Client: The target is a HEPN domain protein from Desulfurococcaceae: MSMEYVDLLRSRAKRYLESALNNLLSNRFDVAIVEAEIASQLALKALIAKIGFEPPRTHMVRQLFSFIIDNRLLPENMLNIIRNYVKKNREKLIILERARIVGQYGASDVDRDEAEIAVNTAREVLGVVEKLWEMVV

The starting antibody Fv, numbered sequentially along each chain, is: VH: EVQLVESGGGLVQPGKSLKLSCEASGFTFSKSFMHWVRQAPGRGLESVAYISDDGYTKKYADAVKGRFTVSRDNAKNLLFLQMNILKSEDTAMYYCARAHRSRLYWGQGTMVTVSS VL: DIQMTQSPSSLPASLGDRVTINCQASQDIGDFLNWYQQKPGKAPKLLIYYASSLEDGVPSRFSGSGSGRDSSFTISSLESEDIGSYYCQQSDILLFTFGPGTKLEIK

The two are predicted to dock like this:
């Protein structure tokens, strides 16, 4: 995977997060949660590509984390950052993973609490990715 | 050879502003995370500000939030610290530091003295 | 913020002594801890990263150990050029924070 594509995925993840934050502030909660999920998966795919591996086709955030852990793509101290984050935040990550379907096809309007959880969780995921980005150079 | 050269320090009155610069060479500045760290005379090291490689993420020590702004110009290999509403407790040597795999590599520093 | 403490604050020692400096973090930081040396009038210099890894070009008499909240830094046999201040620094959470420093003086 080219460095251009790695940089593009990372840049897109950040733009989707900024858009999600703007839509949250504008009470467009259904759009905000879709963009939060997209930001999170793109950030993790960018990290996998930066490490030198082809990102799996899944959009499931926990599956992308598991791909890094199970294949031991990073030194153990860095894998522990991921393990600790996933262990502590399982329920929020499940909400985030489902956000694309809920926002696009859900039978009910998305409320502010759901949108805040999804967008804040995406911010945390991008934070974990940024921390590891600095470490793997 | 990796170099970080700070400039813009000096004597300034309380309440005034000062802008510090750091010129980087010998490494890919646009791919490096950067820090400002200060040291008051006879005192220890204190982190002031952080900026990610692309400038997206910035963080500040509580003592300087709302008064200091970190920025960078990746095309010119420059890191900046805009210091507003300076106080006597801001008197310190200010170091530019490059983070590489969470390890800090330091410039020589520029002295800021805030005094009436 | 993660608070860092160091002991001792001042350490007079003789040439050839084994010197140990301790560092404690306010929370578990794994092995994300660095040690810096600052000689008088100079910028800090990295000695140890990831708690125990020696930076290239640093003499082997310097070492580090520990993880979690407690870490230590050791000079196996003190030399005259080792005078200066030593700082631990956590590299787990931004902003990175430093211990208050240990001033090492040759008797």
């Amino acid at each position: 995977m080219s460095m251009e594509y790695v940089d593009l995925l990372r840049s897109r993840a950040k733009r989707y997060l900024e858009s999600a934050l703007n839509n949250l502030l504008s009470n467009r909660f259904d759009v905000a949660i879709v963009e939060a999920e997209i930001a999170s998966q793109l950030a993790l795919k960018a990290l996998i590509a930066k490490i030198g591996f082809e990102p799996p086709r899944t959009h499931m955030v926990r599956q992308l984390f598991s791909f890094i852990i199970d294949n031991r793509l990073l030194p153990e101290n860095m894998l522990n950052i991921i393990r600790n984050y996933v262990k502590k935040n399982r329920e929020k990550l499940i909400i985030l993973e489902r956000a694309r379907i809920v926002g696009q096809y859900g039978a009910s309007d998305v409320d502010r609490d759901e949108a805040e959880i999804a967008v804040n969780t995406a911010r945390e995921v991008l934070g974990v990715v940024e921390k590891l980005w600095e470490m793997v150079v | 050879e990796v170099q970080l050269v700070e400039s813009g320090g000096g004597l300034v009155q309380p309440g005034k502003s000062l802008k510090l610069s750091c010129e980087a060479s010998g490494f890919t500045f646009s791919k490096s995370f950067m820090h400002w760290v200060r040291q008051a005379p006879g005192r220890g090291l204190e982190s002031v500000a952080y900026i990610s490689d692309d400038g997206y993420t910035k963080k500040y020590a509580d003592a300087v939030k709302g008064r200091f702004t970190v920025s960078r110009d990746n095309a010119k290999n420059l890191l900046f610290l805009q210091m507003n509403i300076l106080k006597s407790e801001d008197t310190a040597m200010y170091y530019c530091a490059r983070a590489h795999r969470s390890r800090l590599y330091w410039g020589q520093g520029t002295m800021v003295t805030v005094s009436s | 913020d993660i608070q860092m403490t160091q002991s001792p604050s001042s350490l007079p020692a003789s040439l050839g002594d084994r010197v140990t400096i301790n560092c404690q973090a306010s929370q578990d930081i794994g092995d994300f801890l660095n040690w810096y040396q600052q000689k008088p009038g100079k910028a800090p210099k990295l000695l140890i990263y990831y708690a125990s890894s020696l930076e290239d070009g640093v003499p082997s008499r310097f070492s580090g150990s520990g993880s979690g909240r407690d870490s230590s830094f050791t000079i196996s046999s003190l030399e005259s050029e080792d005078i200066g201040s030593y700082y631990c620094q956590q590299s787990d959470i931004l902003l990175f924070t430093f211990g208050p420093g240990t001033k090492l003086e040759i008797k």

Consultant: Every structure and change in binding discussed here is a prediction, not a measurement.

Client: The first round is heavy S52G + D54E. Ser52 grazes target Glu130, and Asp54 forms salt bridges with target Arg10 and Lys14. Could the pair cost the binder some grip?

Consultant: Yes, the predicted grip loosens greatly, and no reliable pose emerges. Glutamate keeps the charge but lengthens the reach, while glycine may make the loop too flexible. Either could be responsible. The starting design remains the baseline.

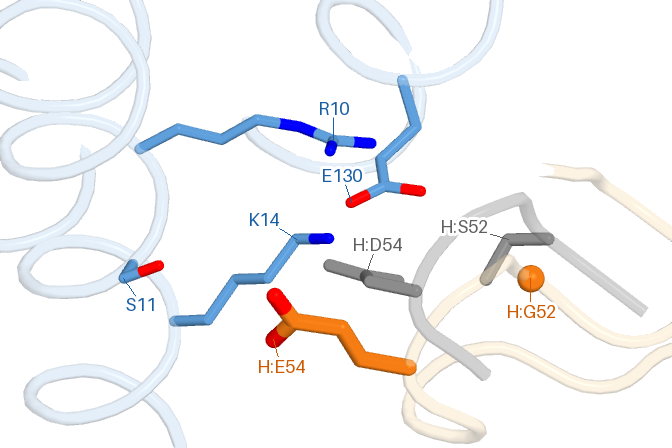
Heavy S52G + D54E near target Arg10, Ser11, Lys14 and Glu130, with old side chains gray, new ones orange and target residues blue. The close-ups each come from a single predicted structure, whose polar contacts are dashed; the discussion ignores those that don't recur across predictions.

Client: Heavy Phe33 rests against target Glu130, Trp133 and Glu134, and the backbone of heavy Arg101 hydrogen-bonds to that Glu134. Is heavy F33N + R101E positive, negative or null for affinity?

Consultant: Strongly negative, most likely, with no dependable placement predicted. Losing an aromatic surface and putting an acid near target glutamates are both plausible causes.

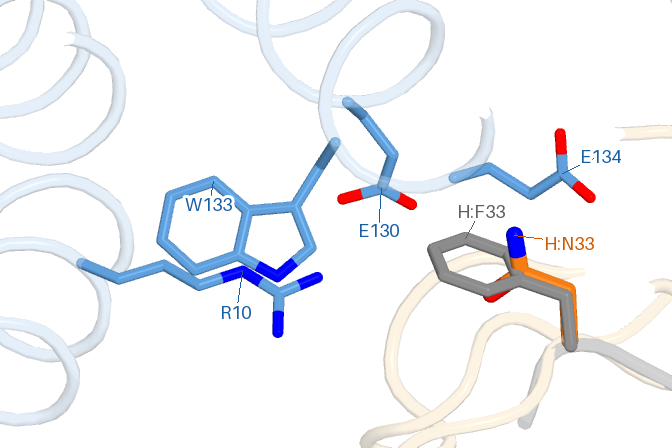
Heavy F33N, overlaid on the earlier pose, with target Arg10, Glu130, Trp133 and Glu134.

Client: Heavy F33L + T57L replaces the same ring, along with a threonine that hydrogen-bonds to target Glu130. Would you expect it to help engagement?

Consultant: No, it should hinder engagement severely, and the binder's position becomes uncertain. Leucine offers neither a flat ring nor a hydroxyl, so hydrophobicity alone may not suffice at one or both sites.

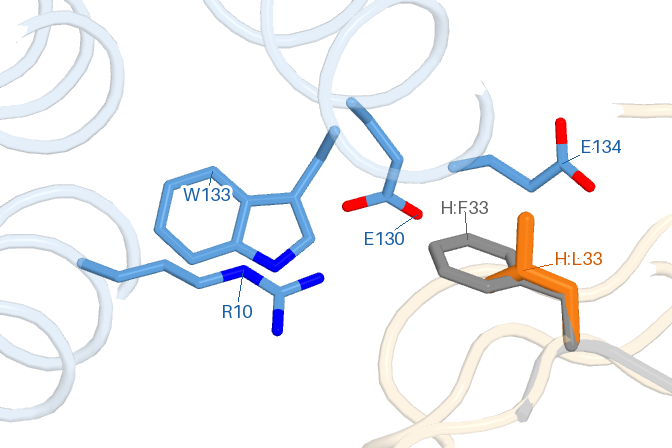
Heavy F33L, overlaid on the earlier pose, with target Arg10, Glu130, Trp133 and Glu134.

Client: Light Asp92 holds target Lys131 through a salt bridge and a backbone hydrogen bond, while light Leu95 has no lasting target contact. What does light D92N + L95Y do to binding?

Consultant: It strengthens predicted binding, and both substitutions enter the baseline. Asn92 keeps the backbone bond and trades the salt bridge for a hydrogen bond. Tyr95 has no lasting contact either, but neighboring light Leu94 now lies against target Glu130, Lys131 and Glu134. The loop may sit more favorably, though neither substitution can take sole credit.

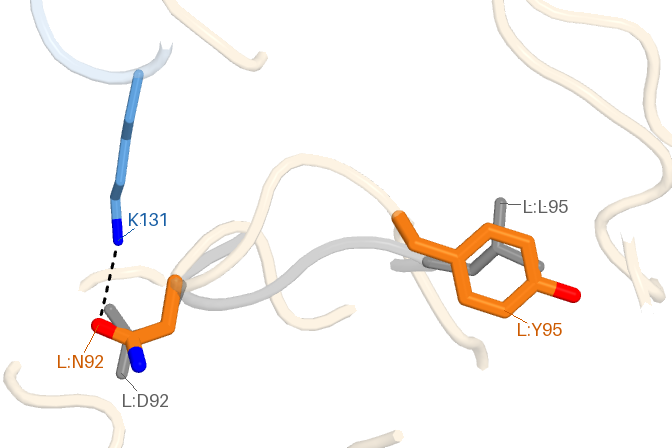
Light D92N + L95Y with target Lys131.

Client: Does light L94K, replacing the leucine against target Glu130, Lys131 and Glu134, reduce the binder's hold?

Consultant: No, the computed hold is about the same, but the pose changes. Lys94 forms a salt bridge with target Glu114, leans on target Asp109 and sits near the like charge of target Arg98. That says little about lysine at the original site, and the baseline keeps leucine.

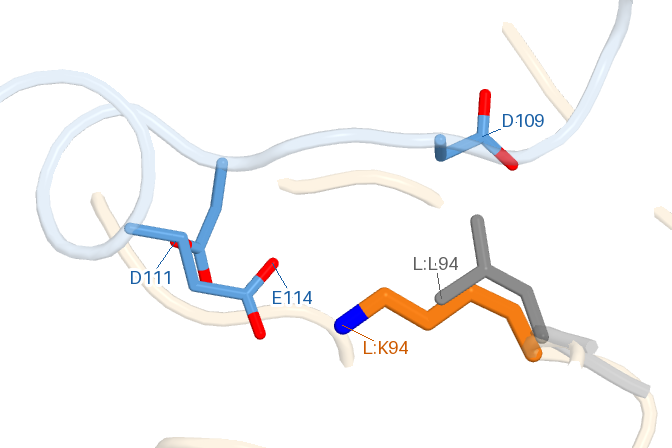
Light L94K with target Asp109, Asp111 and Glu114, the old binder overlaid on the new pose.

Client: Heavy Asp53 forms a salt bridge with target Arg10. Tell me whether heavy D53R raises, lowers or preserves binding.

Consultant: It lowers predicted binding sharply, leaving no credible pose. This substitution comes alone, and the likely explanation is that an attraction to the target arginine becomes a repulsion.

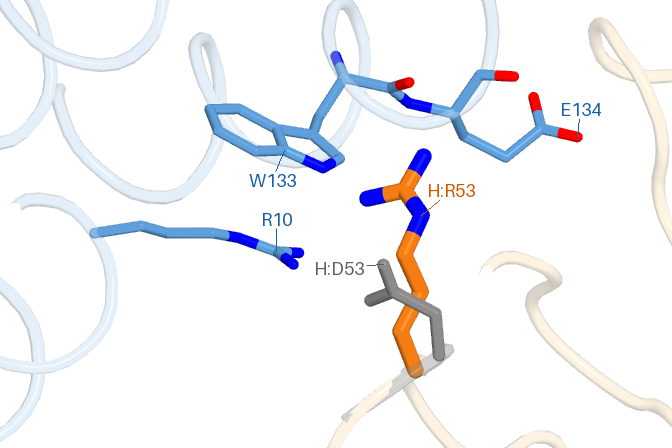
Heavy D53R, overlaid on the earlier pose, with target Arg10, Trp133 and Glu134.

Client: Heavy His100 brushes target Glu134 and Val137, and heavy Ser102 hydrogen-bonds to that glutamate through both backbone and side chain. Could heavy H100Y + S102T cost some grip?

Consultant: Yes, the modelled grip is far looser, and the complex has no clear arrangement. A larger ring or threonine's extra methyl could crowd this loop, but their effects cannot be separated.

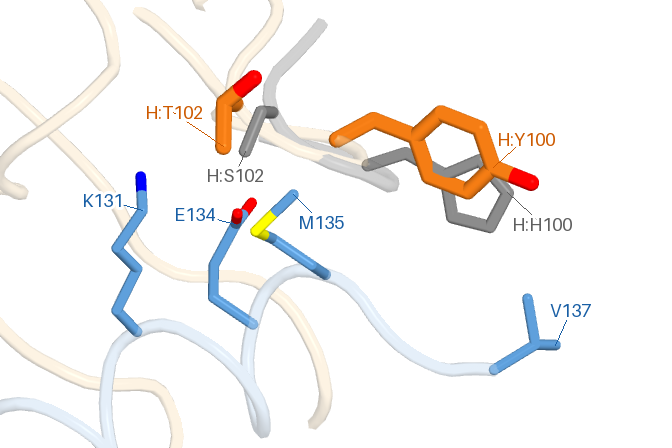
Heavy H100Y + S102T with target Lys131, Glu134, Met135 and Val137.

Client: Light Asp31 hydrogen-bonds to target Asn77. Rate light D31Y as positive, negative or null for affinity.

Consultant: Negative, by a wide predicted margin. Tyr31 makes no persistent target contact. A short carboxylate suits the asparagine's amide, whereas tyrosine probably carries its polar tip too far out.

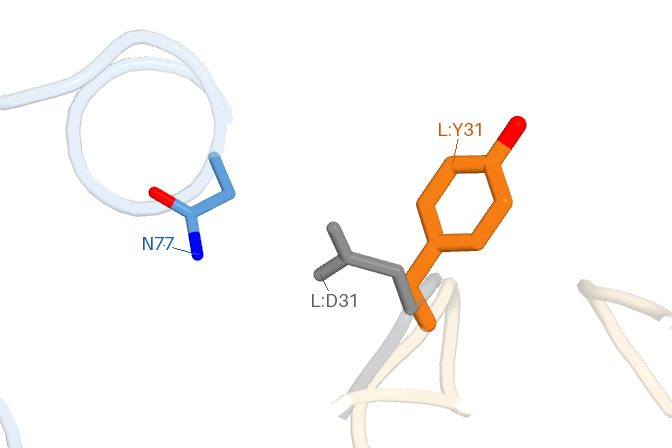
Light D31Y with target Asn77.

Client: Heavy Phe33 now lies on target Glu130 and Glu134, and heavy Asp53 pairs with target Arg10. Would you expect heavy F33A + D53R to help engagement?

Consultant: No, it is expected to hinder it. The binder adopts another pose, where Ala33 has no stable contact and Arg53 nestles against target Asp109, forming a salt bridge to it and a hydrogen bond to the backbone of target Val110. This acidic partner apparently cannot make up for the original interface.

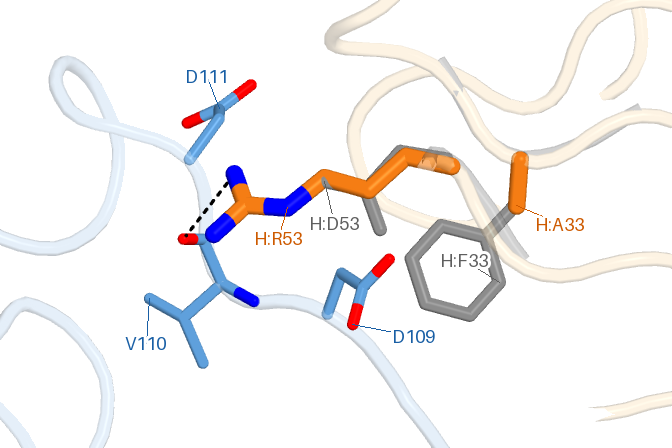
Heavy F33A + D53R with target Asp109, Val110 and Asp111, the old binder overlaid on the new pose.

Client: Heavy Ser32 makes no consistent contact with the target. What does heavy S32Y do to binding?

Consultant: It strengthens modelled binding and joins the baseline. Tyr32 reaches target Val137, and heavy Thr57 gains packing against target Glu130, although heavy Lys31 loses its salt bridge to target Asp7. Covering the hydrophobic valine plausibly outweighs that loss.

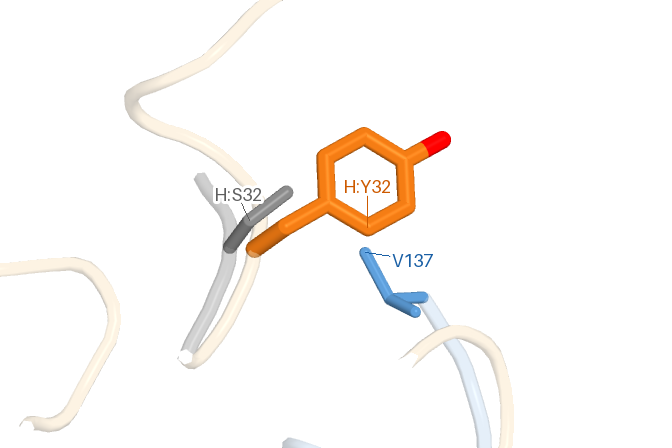
Heavy S32Y with target Val137.

Client: Heavy Phe33 covers target Glu130 and Glu134, and light Phe32 covers target Asn77, Ile81 and Met135. Does heavy F33I + light F32M reduce the hold?

Consultant: Yes, the predicted hold is greatly reduced, without a trustworthy pose. Both replacements are hydrophobic, which suggests that the ring's broad, rigid shape matters in at least one place.

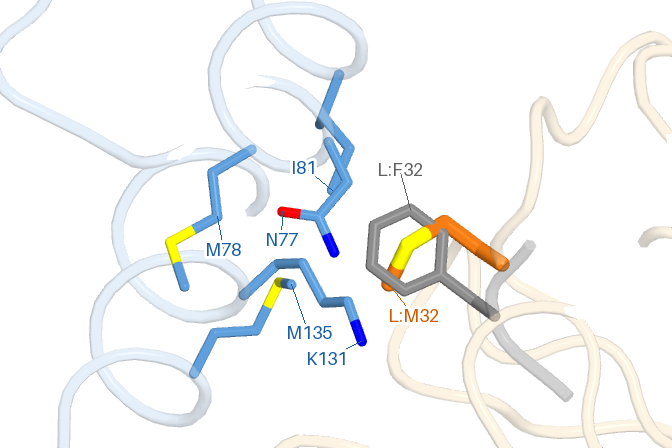
Light F32M with target Asn77, Met78, Ile81, Lys131 and Met135.

Client: Light D31H replaces the aspartate hydrogen-bonded to target Asn77. Does it raise, lower or preserve binding?

Consultant: It lowers computed binding steeply. His31 finds no regular partner, light Phe32 loses its packing with target Asn77, and heavy Thr57 loses its packing with target Glu130. As with tyrosine, a ring seems a poor stand-in for the small acid.

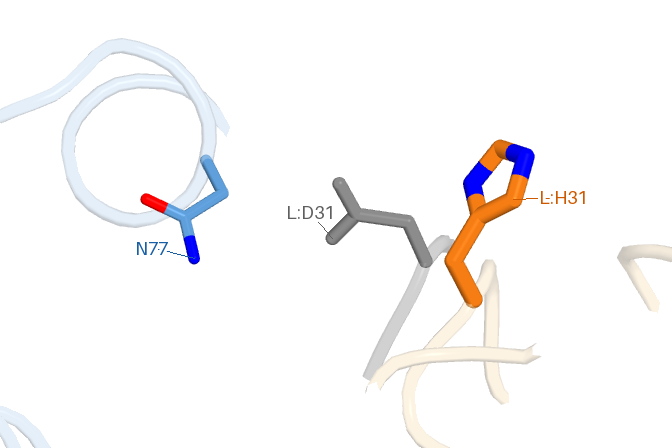
Light D31H with target Asn77.

Client: Heavy F33K + S102N changes the ring over target Glu130 and Glu134, and the serine hydrogen-bonded to the latter. Could that cost some grip?

Consultant: Yes, the predicted grip loosens, and the pose shifts. Lys33 forms a salt bridge with target Asp111, lies along target Asp109 and hydrogen-bonds to its backbone. Asn102 only skims target Arg98. These contacts seem a poor trade for the old ones.

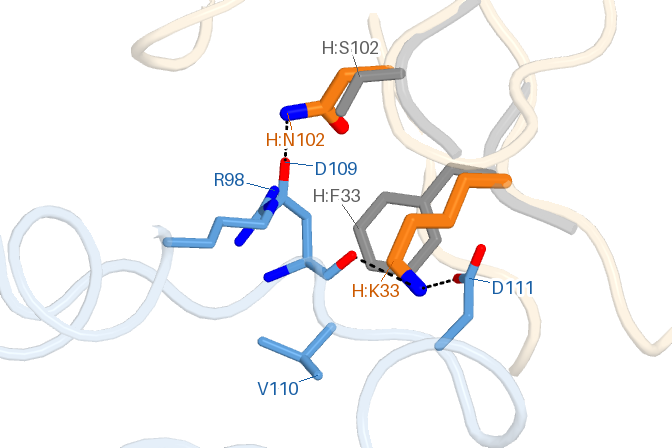
Heavy F33K + S102N with target Arg98, Asp109, Val110 and Asp111, the old binder overlaid on the new pose.

Client: Heavy Ala99 makes only glancing contact with target Glu134. Would you expect heavy A99Y to help engagement?

Consultant: No, it is expected to hinder it badly. With no convincing pose, contacts cannot explain the result, but the base of this loop may lack room for a ring.

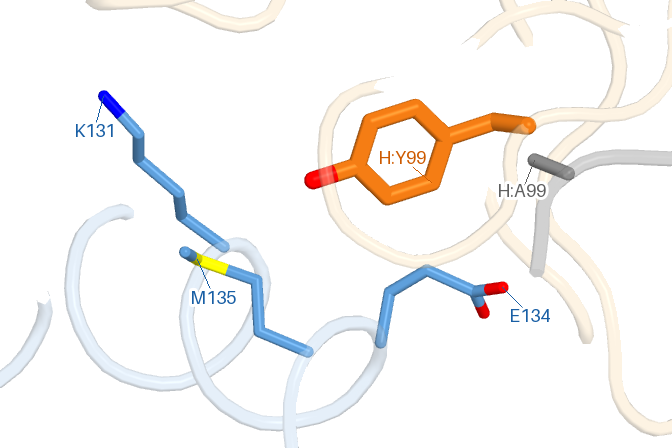
Heavy A99Y with target Lys131, Glu134 and Met135.

Client: Heavy Ser52 just reaches target Glu130, and the backbone of light Asn92 hydrogen-bonds to target Lys131. What does heavy S52Y + light N92E do to binding?

Consultant: It weakens predicted binding greatly and leaves the placement unresolved. Tyrosine might disturb a loop suited to serine, as glycine might, but neither appears alone, and the longer glutamate could also contribute.

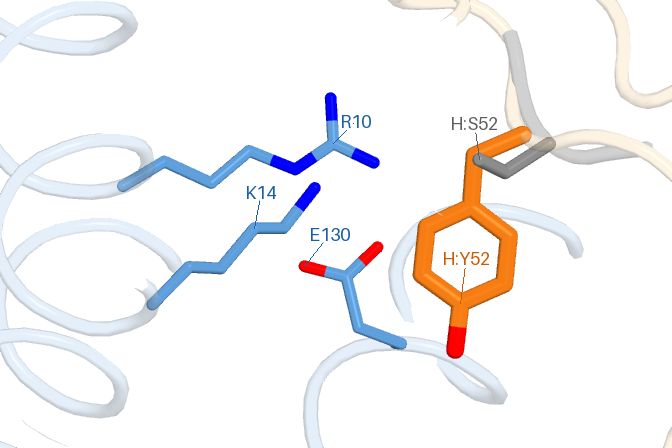
Heavy S52Y with target Arg10, Lys14 and Glu130.

Client: Heavy Tyr56 sits against target Lys14 and Glu18, hydrogen-bonding to the latter, and light Asn92 has its backbone bond to target Lys131. Does heavy Y56W + light N92D reduce the hold?

Consultant: No, the predicted hold becomes firmer, and both substitutions are kept. Trp56 covers the same two residues without the hydrogen bond, while Asp92 retains the backbone bond and restores the original salt bridge. The broader ring, the recovered charge pair or both may explain the gain.

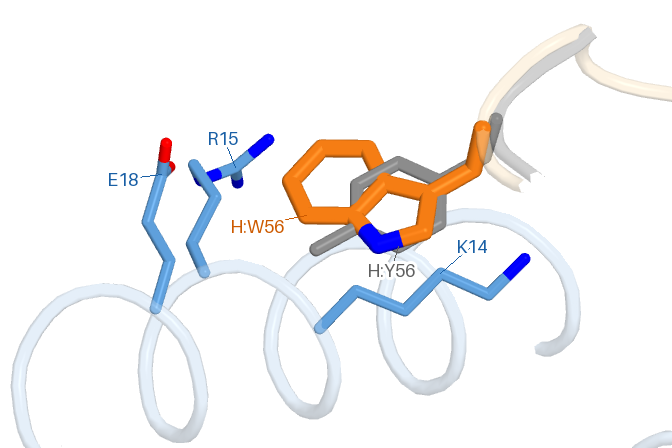
Heavy Y56W with target Lys14, Arg15 and Glu18.

Client: Which design is best overall?

Consultant: The one carrying heavy S32Y + Y56W and light L95Y, with light Asp92 back as it starts. It is predicted to bind far better than the starting design, with a confidently modelled interface: VH: EVQLVESGGGLVQPGKSLKLSCEASGFTFSKYFMHWVRQAPGRGLESVAYISDDGWTKKYADAVKGRFTVSRDNAKNLLFLQMNILKSEDTAMYYCARAHRSRLYWGQGTMVTVSS VL: DIQMTQSPSSLPASLGDRVTINCQASQDIGDFLNWYQQKPGKAPKLLIYYASSLEDGVPSRFSGSGSGRDSSFTISSLESEDIGSYYCQQSDILYFTFGPGTKLEIK

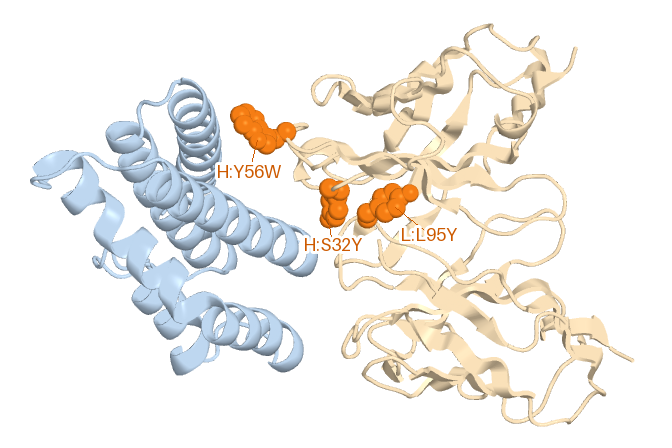
The whole final complex, with the target pale blue, the binder pale orange and side chains that differ from the start as orange spheres.

Client: What does this target want from a binder?

Consultant: The predictions favor short acids facing the basic and polar residues of its helices: heavy Asp53 and Asp54 at the patch formed by target Arg10 and Lys14, light Asp31 at target Asn77, and light Asp92 at target Lys131, where asparagine also appears workable. Small hydroxyl side chains, heavy Thr57 and Ser102, hydrogen-bond to target Glu130 and Glu134 respectively.

They also favor broad packing surfaces. Heavy Phe33 and light Leu94 lie across those two glutamates, heavy Trp56 covers target Lys14 and Glu18, and light Phe32 covers target Asn77, Ile81 and Met135. Heavy Tyr32, His100 and Arg101 gather around target Val137.

They disfavor reversing the charge of heavy Asp53 and putting rings in place of light Asp31 or heavy Ala99. Every replacement of heavy Phe33, Ser52 or Ser102 also fares worse, though always alongside another substitution, so keeping them is prudent without their individual roles being established. Added bulk looks most promising where it can reach uncovered target surface while leaving the central polar contacts intact.